Single replacements in a minibinder against a cupin barrel protein

The target is a Cupin 2 barrel domain-containing protein from Bacillota.

Target sequence: MKVIKNISPINPMKINDIISNSSGSIASKAICNTESTDIRFFSYAKDESISKEFQEEDSIIYIIEGELKVLYDEENEKKEVTLKEGELIALPSNLNYGIYATKDSKSFNILVK

Starting minibinder: GKIKFEKIKTLGEEIFEKNYIVTFLKAKTVEEALKEAEKIAEEKGWDEDDVVLYQYEDDNGKVRYALVYKEEDEN

Here is the predicted structure of the unmutated complex.
């Protein structure tokens, strides 16, 4: 593997083989981290969150298990959108957004610039 | 050894760039947070050299604490 890390080549895996939920915690597993590309798996304990932050990259968040809220600011208004299991969202660069887990959740996140 | 303590503005995406487990603490003071972090590290069997205790502000401006455990890459 040239740039893909922390995952076995030519080995089908289920999400529970890749990342686990821990009580009161958010875990991340880095799969690719280059100048232009960042790929990670996340697990989120229910009711935990990642703080709002501006991202340089466009983001894709794919919900493998559970349910997340994307919390974002738009034109001085606080907004949210709910992502359910099996759903994907694209988030533009320079959006101030964070993530809140309404259940124990797992996501696949791709950031590209 | 003692758990390393750092202050950061927000617990944002850069903390999650690596293979990390971020445990959110109930503590409201740094003294309480250090005790809580030591207990968690002991329960999990985490070496104190592999963890950092962060103080940060949540989205409402409230001071919070998180214990970050760093795992190494595997190829």
């Amino acid at each position: 593997m040239k740039v893909i890390k922390n995952i076995s080549p030519i080995n089908p895996m289920k999400i529970n083989d890749i990342i686990s939920n821990s009580s009161g915690s958010i875990a991340s597993k880095a799969i690719c981290n280059t100048e232009s590309t960042d790929i990670r798996f996340f697990s989120y304990a229910k009711d935990e969150s990642i703080s709002k932050e501006f991202q340089e990259e466009d983001s894709i968040i794919y919900i493998i298990e559970g349910e997340l809220k994307v919390l974002y600011d738009e034109e001085n208004e606080k907004k949210e959108v709910t992502l359910k299991e099996g759903e994907l969202i694209a988030l533009p660069s320079n959006l101030n957004y964070g993530i809140y887990a309404t259940k124990d959740s797992k996501s696949f996140n791709i950031l590209v610039k | 050894g003692k758990i390393k303590f750092e202050k950061i503005k927000t617990l944002g995406e850069e903390i999650f760039e690596k293979n990390y487990i971020v445990t959110f603490l109930k503590a409201k003071t740094v003294e309480e947070a250090l005790k809580e972090a030591e207990k968690i590290a002991e329960e999990k069997g985490w070496d104190e050299d592999d963890v950092v205790l962060y103080q940060y502000e949540d989205d409402n401006g409230k001071v919070r604490y998180a214990l970050v455990y760093k795992e190494e890459d595997e190829n």

All structures and binding outcomes described here are computed predictions, not measurements.

1. The starting minibinder is the first parent, the design against which a replacement is compared. Its loop residue Glu17 only grazes the target's Ala30, Asn33, Asp38 and Arg40. In the model, does E17K tighten or loosen the complex? Result: Neither; predicted binding is about the same, and the parent stays. Lys17 brushes target Asn33 and Arg40, while binder Glu13 loses its backbone hydrogen bond to Arg40 and binder Phe16 its packing against target Ser28. The charge here seems to matter little.

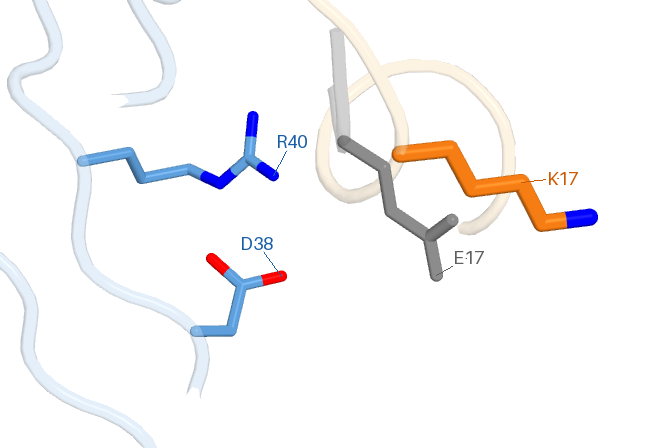
E17K near target Asp38 and Arg40, with the old side chain in gray, the new one in orange and target residues in blue. These views use one predicted model apiece and draw its polar contacts as dashes; the text counts only contacts that most of the models share.

2. Binder Phe24, in the second strand, shares a backbone hydrogen bond with target Gly24 and rests against target Ser25, Ile26 and Glu48. Can you say whether F24K raises predicted binding? Result: It doesn't; it lowers it sharply, and the parent is kept. The model finds no reliable placement for this design. A flexible, charged lysine is probably a poor substitute for the ring's broad nonpolar surface.

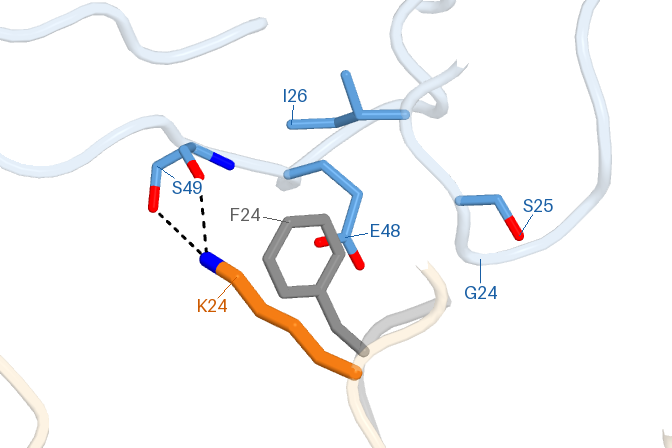
F24K with target Gly24, Ser25, Ile26 and Glu48.

3. The backbone of Leu11, in a binder loop, hydrogen-bonds to that of target Ser51. Is binding expected to get worse or better with L11Q? Result: Most likely neither, so Leu11 stays. Gln11 hydrogen-bonds to target Ser49 and Ser51 and lies against target Ile50 and Ser51. However, binder Glu13 and Phe16 lose backbone bonds to target Arg40 and Ser28, respectively, so gains and losses may cancel.

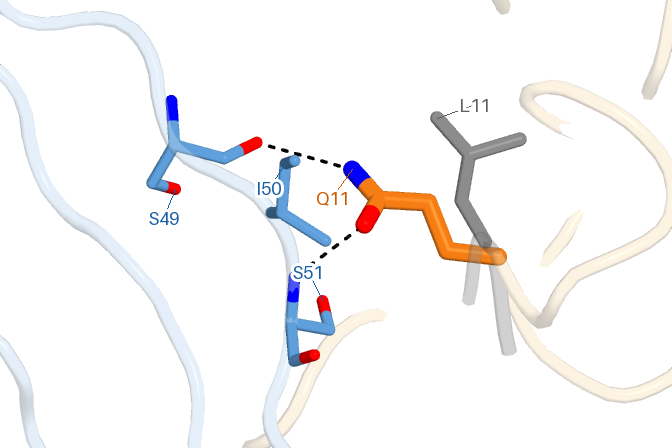
L11Q with target Ser49, Ile50 and Ser51.

4. Asp73, near the binder's C-terminus, forms a salt bridge with target Lys5 and sits against target Asn6, hydrogen-bonding to it. Would swapping the parent for the D73K design improve predicted binding? Result: No, it is a setback, and the parent stands. Lys73 hardly reaches Asn6, to which binder Asn19 and Glu74 each lose a hydrogen bond. Losing the aspartate's polar contacts probably loosens the tail, and a positive charge near Lys5 may add repulsion.

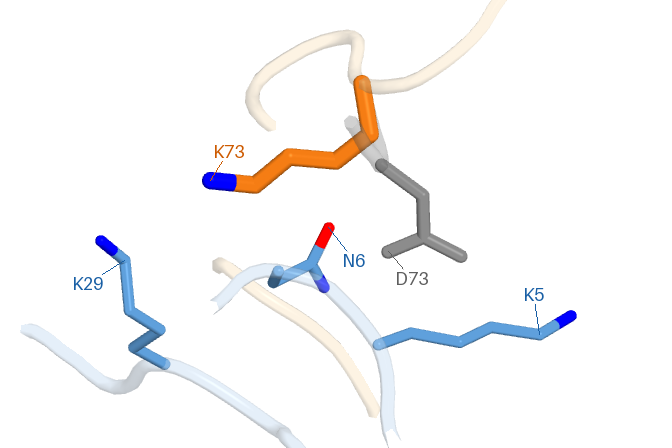
D73K with target Lys5, Asn6 and Lys29.

5. D73Y puts an aromatic ring in place of the binder aspartate that engages target Lys5 and Asn6. Where does this design stand relative to the parent in predicted binding? Result: Behind it, so Asp73 is retained. Tyr73 only skims Asn6, the binder shifts on the target, and binder Glu13 loses its backbone bonds to target Arg40 and Glu53. Tyrosine is neutral, which suggests that removing the aspartate is costly even without repulsion.

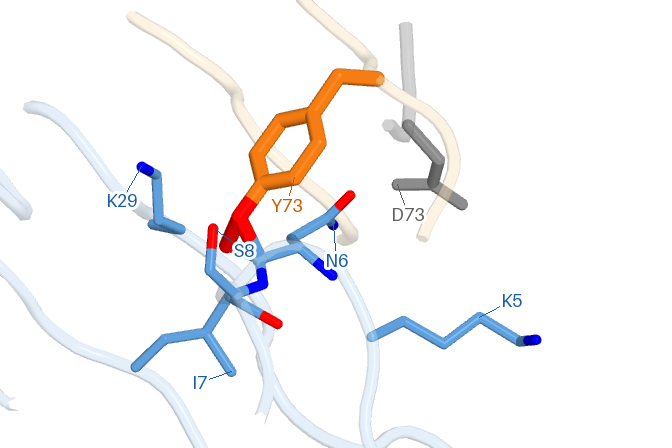
D73Y with target Lys5, Asn6, Ile7, Ser8 and Lys29.

6. Glu57, in the binder's third strand, makes only glancing contact with target Ser51. If I introduce E57I, does predicted binding go down? Result: No, it holds steady, and the parent is unchanged. Ile57 has no lasting contact with the target. Isoleucine generally suits a strand, and the glutamate apparently contributes too little to be missed.

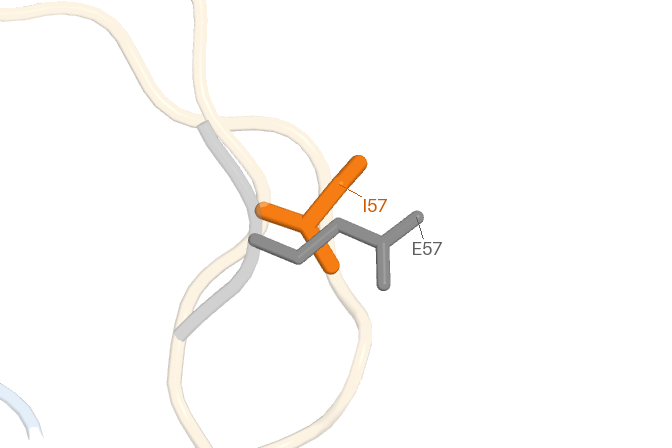
E57I, with no target residue near enough to be drawn.

7. F24L keeps a hydrophobic side chain where the binder's phenylalanine lies against target Ser25, Ile26 and Glu48. Does it tighten or loosen the modelled complex? Result: It loosens it greatly, and Phe24 stays. As with lysine, the model cannot place the binder with any certainty. Hydrophobicity alone therefore seems insufficient; this patch probably needs the size and flat shape of the aromatic ring.

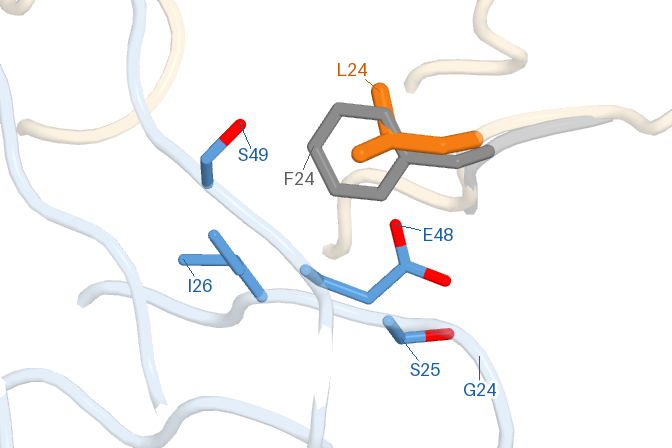
F24L, laid onto the parent's pose, with target Gly24, Ser25, Ile26 and Glu48.

8. Binder Leu11 meets target Ser51 through its backbone, and L11T gives it a smaller, branched, polar side chain. Does this raise predicted binding? Result: It doesn't; binding is flat in the model, and the replacement is not kept. Thr11 makes no stable contact, and the backbone bonds from binder Glu13 to target Arg40 and binder Phe16 to target Ser28 disappear again. Together with L11Q, this suggests a tolerant position.

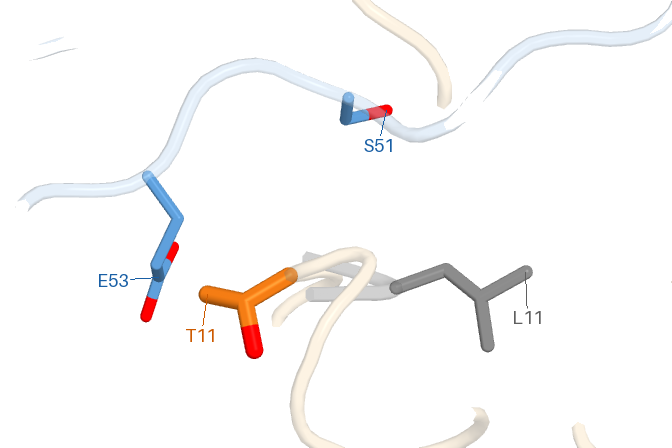
L11T with target Ser51 and Glu53.

9. D73M trades the binder carboxylate that bonds to target Lys5 and Asn6 for a flexible, nonpolar chain. Does predicted binding get worse or better? Result: Worse, most likely, and the parent remains. Met73 lies against both residues but makes neither the salt bridge nor the hydrogen bond, and binder Glu13 loses its backbone bond to target Arg40. Packing apparently cannot replace the aspartate's polar interactions, which the lysine and tyrosine designs also lack.

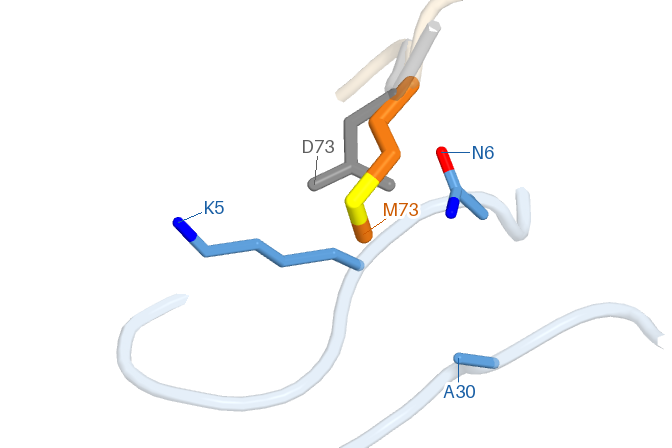
D73M with target Lys5, Asn6 and Ala30.

10. Asp59, in a binder loop, rests against target Ser51 and Lys52 and hydrogen-bonds to the Lys52 backbone. Would exchanging the parent for the D59Q design improve predicted binding? Result: No, it is a lateral change, and Asp59 stays. Gln59 keeps only the Ser51 packing. Elsewhere, binder Glu17 gains a hydrogen bond to target Asn33, which may offset the loss, though binder Phe16 stops packing against target Ser28.

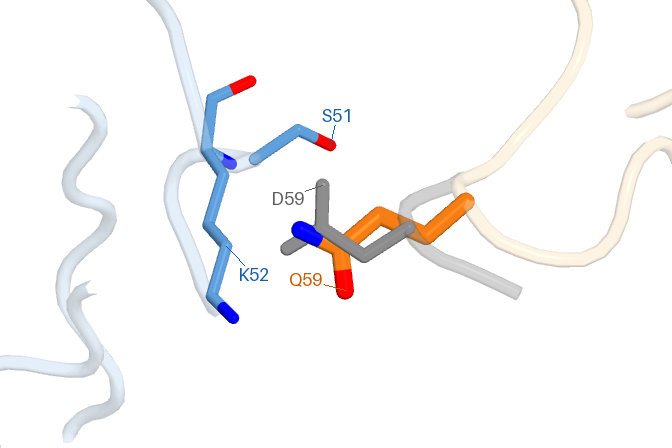
D59Q with target Ser51 and Lys52.

11. Binder loop residue Glu13 forms a salt bridge with target Arg40, lies against Arg40 and Gln55, and makes backbone hydrogen bonds to target Arg40 and Glu53. Where does E13L stand against the parent in predicted binding? Result: Far ahead, and this design becomes the parent. Leu13 keeps both backbone bonds and nestles against target Phe42, Ile50, Gln55 and Tyr97, while binder Glu14 gains a backbone bond to Glu53. Covering this largely hydrophobic patch is probably worth more than a salt bridge that must compete with water.

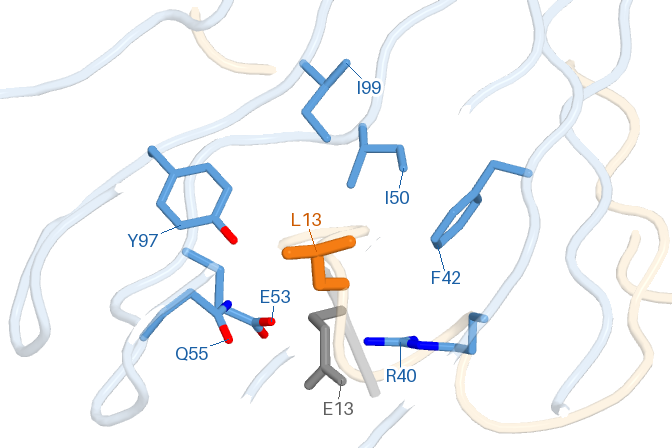
E13L with target Arg40, Phe42, Ile50, Glu53, Gln55 and Tyr97.

12. D59E lengthens by one carbon the binder side chain that touches target Ser51 and Lys52 and bonds to the latter's backbone. If I introduce it into the new parent, does predicted binding go down? Result: Yes, it drops, and the replacement is discarded. Glu59 has no persistent contact with the target. Since the charge is unchanged, the aspartate's fit probably depends on its length and geometry.

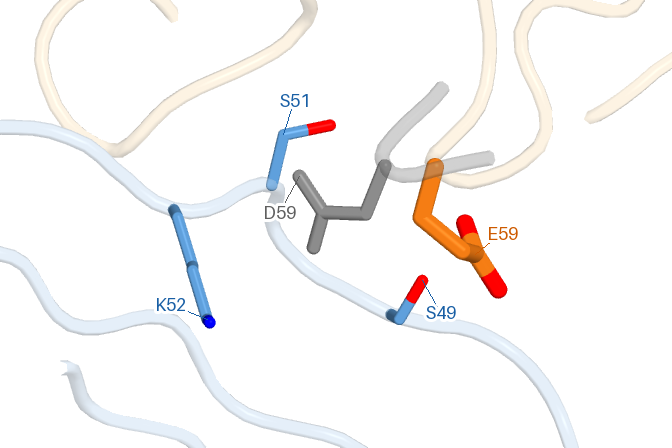
D59E with target Ser49, Ser51 and Lys52.

13. Val22, in the binder's second strand, pairs backbone to backbone with target Ile26. In the model, does V22L tighten or loosen the complex? Result: It loosens it greatly, so Val22 stays. Leu22 keeps the pairing and adds packing against Ile26, but binder Leu13 loses its backbone bonds to target Arg40 and Glu53, and binder Glu14 its bond to Glu53. The extra bulk may keep that loop from seating properly, outweighing the local gain.

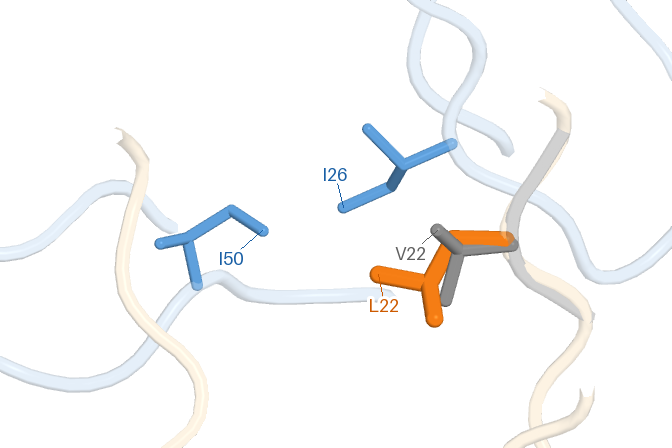
V22L with target Ile26 and Ile50.

14. In the current parent, binder Glu17 lightly brushes target Ala30 and Arg40. Can you say whether E17P raises predicted binding? Result: It doesn't; it lowers it, and the parent is kept. Pro17 makes a backbone hydrogen bond to target Asn33, and binder Tyr20 and Asp73 gain some packing. However, binder Leu13 loses contact with target Gln55 and Tyr97, and binder Glu14 its backbone bond to target Glu53. Since lysine is tolerated here, proline's rigidity is the likelier cause, perhaps by reshaping the loop.

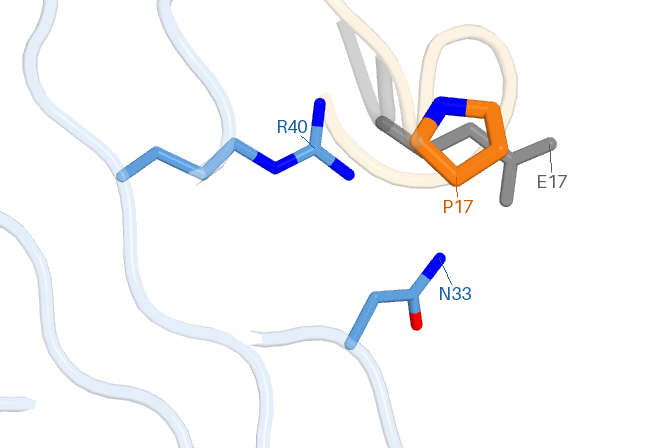
E17P with target Asn33 and Arg40.

15. Asn75, the binder's C-terminal residue, has only faint contact with target Ile4, Lys5, Asn6 and Ile7. Is binding predicted to get worse or better with N75L? Result: Most likely neither, and Asn75 stays. Leu75 settles against Asn6 and Ile7. A chain end is often mobile and exposed, which may be why this added packing brings no clear benefit.

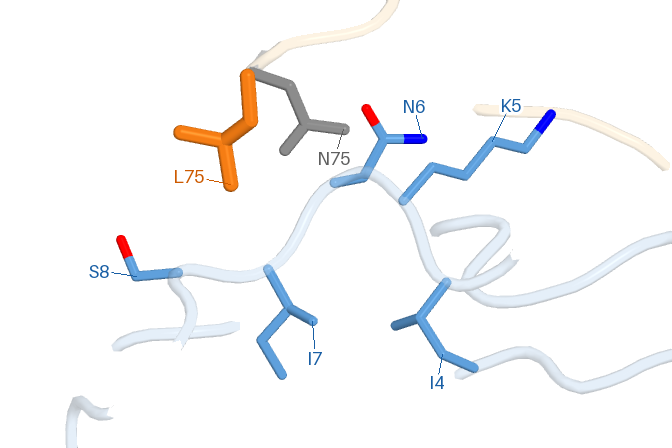
N75L with target Ile4, Lys5, Asn6 and Ile7.

16. Arg64, in the binder's fourth strand, just reaches target Glu48. Would swapping the parent for the R64Y design improve predicted binding? Result: No, it is a setback, and Arg64 is retained. Tyr64 makes no lasting target contact, and binder Asp59 loses its packing and hydrogen bonding at target Ser51 and Lys52. The arginine may help indirectly by positioning the Asp59 loop, or by attracting Glu48 from a distance.

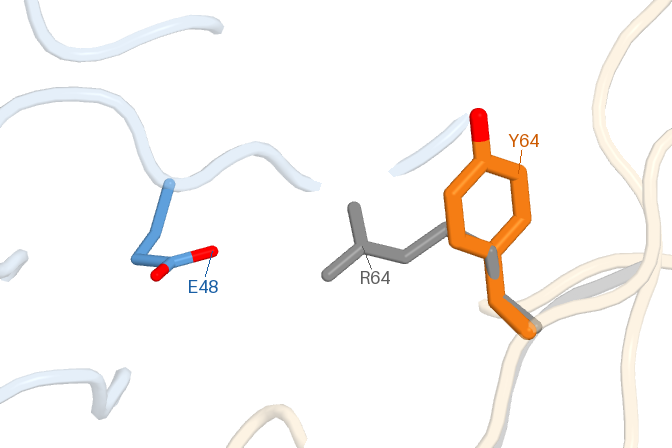
R64Y with target Glu48.

17. D59P places a rigid ring where the binder's aspartate touches target Ser51 and hydrogen-bonds to the backbone of target Lys52. Where does this design stand relative to the parent in modelled binding? Result: Behind it, so the parent stays. Pro59 does not hold on to the target. Its side chain cannot make the aspartate's hydrogen bond, and its constrained backbone may turn the loop away.

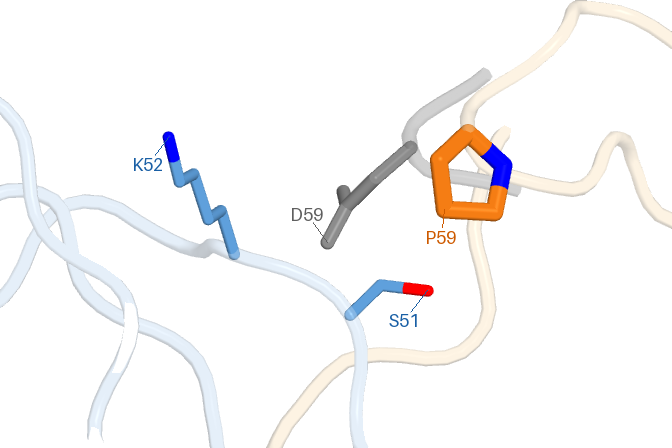
D59P with target Ser51 and Lys52.

18. D59H offers a polar ring in place of the small binder carboxylate beside target Ser51 and Lys52. If I introduce it, does predicted binding go down? Result: Yes, it drops, and Asp59 is kept. Like glutamate and proline, histidine makes no stable target contact here. Glutamine, which is level with the earlier parent, still touches Ser51, so staying in contact with this target loop may be what matters.

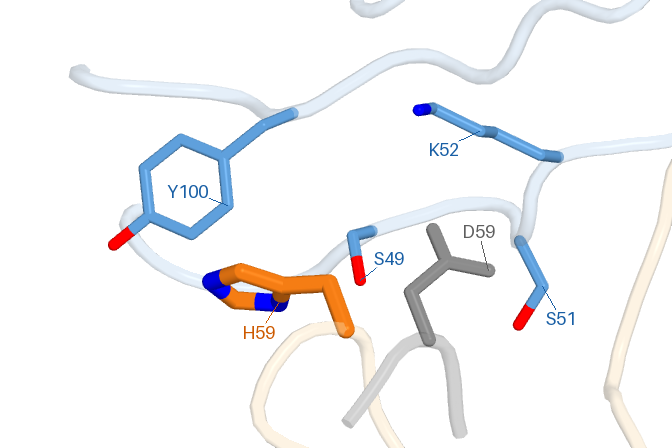
D59H with target Ser49, Ser51, Lys52 and Tyr100.

19. Binder loop residue Glu14 lies against target Glu53 and makes a backbone hydrogen bond to it, bringing their negative charges close together. Does E14K tighten or loosen the modelled complex? Result: It tightens it, and the replacement is carried forward. Lys14 keeps the packing and the bond to Glu53 and adds a hydrogen bond to the backbone of target Phe54, while binder Thr10 now rests against Glu53. Relief of the repulsion and the new contacts probably both contribute.

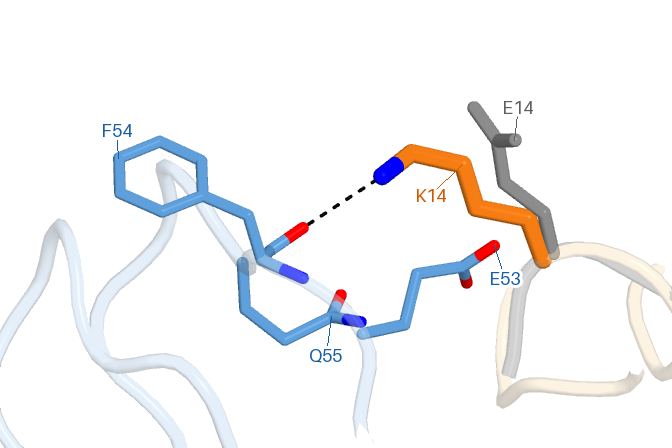
E14K with target Glu53, Phe54 and Gln55.

The best design overall is E13L/E14K, which is predicted to bind far better than the starting minibinder.

Final sequence: GKIKFEKIKTLGLKIFEKNYIVTFLKAKTVEEALKEAEKIAEEKGWDEDDVVLYQYEDDNGKVRYALVYKEEDEN

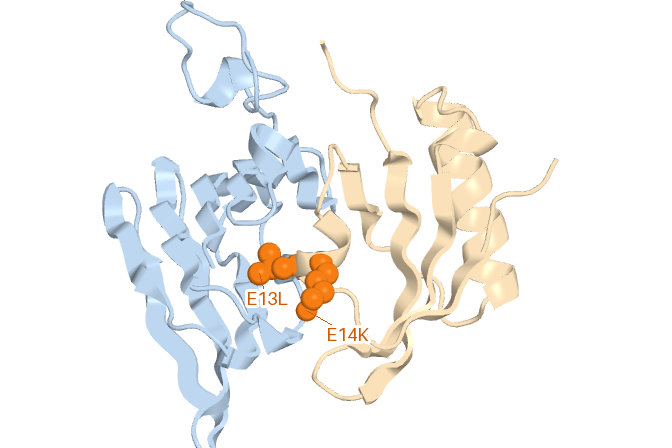
The whole final complex, with the target in pale blue, the binder in pale orange and the side chains changed by E13L/E14K as orange spheres.

What does this target want from a binder? The predictions favor a strand that pairs with the target's backbone, with binder Tyr20, Val22 and Phe24 bonding to target Ser28, Ile26 and Gly24, respectively. Along that strand they favor the aromatic ring at position 24 and the compact valine at position 22. Even leucine, a seemingly mild replacement, carries a large predicted cost at either site.

In the preceding binder loop, the predictions favor a hydrophobic leucine at position 13, against target Phe42, Ile50 and Tyr97, and lysine over glutamate at position 14, beside target Glu53. Binder Phe16 also covers Phe42 and Ile50, although no replacement tests it. Elsewhere they favor short aspartates at binder positions 59 and 73, which hydrogen-bond to target Lys52 and Asn6, and keeping binder Arg64, which may support Asp59.

The changes to avoid, according to the model, are removing the ring at binder position 24, adding bulk at 22, putting proline at 17 or 59, giving up the polar contacts at 73, and detaching position 59 from the target. The replacements tried at binder positions 11, 57 and 75 leave predicted binding about level, even when they add contacts.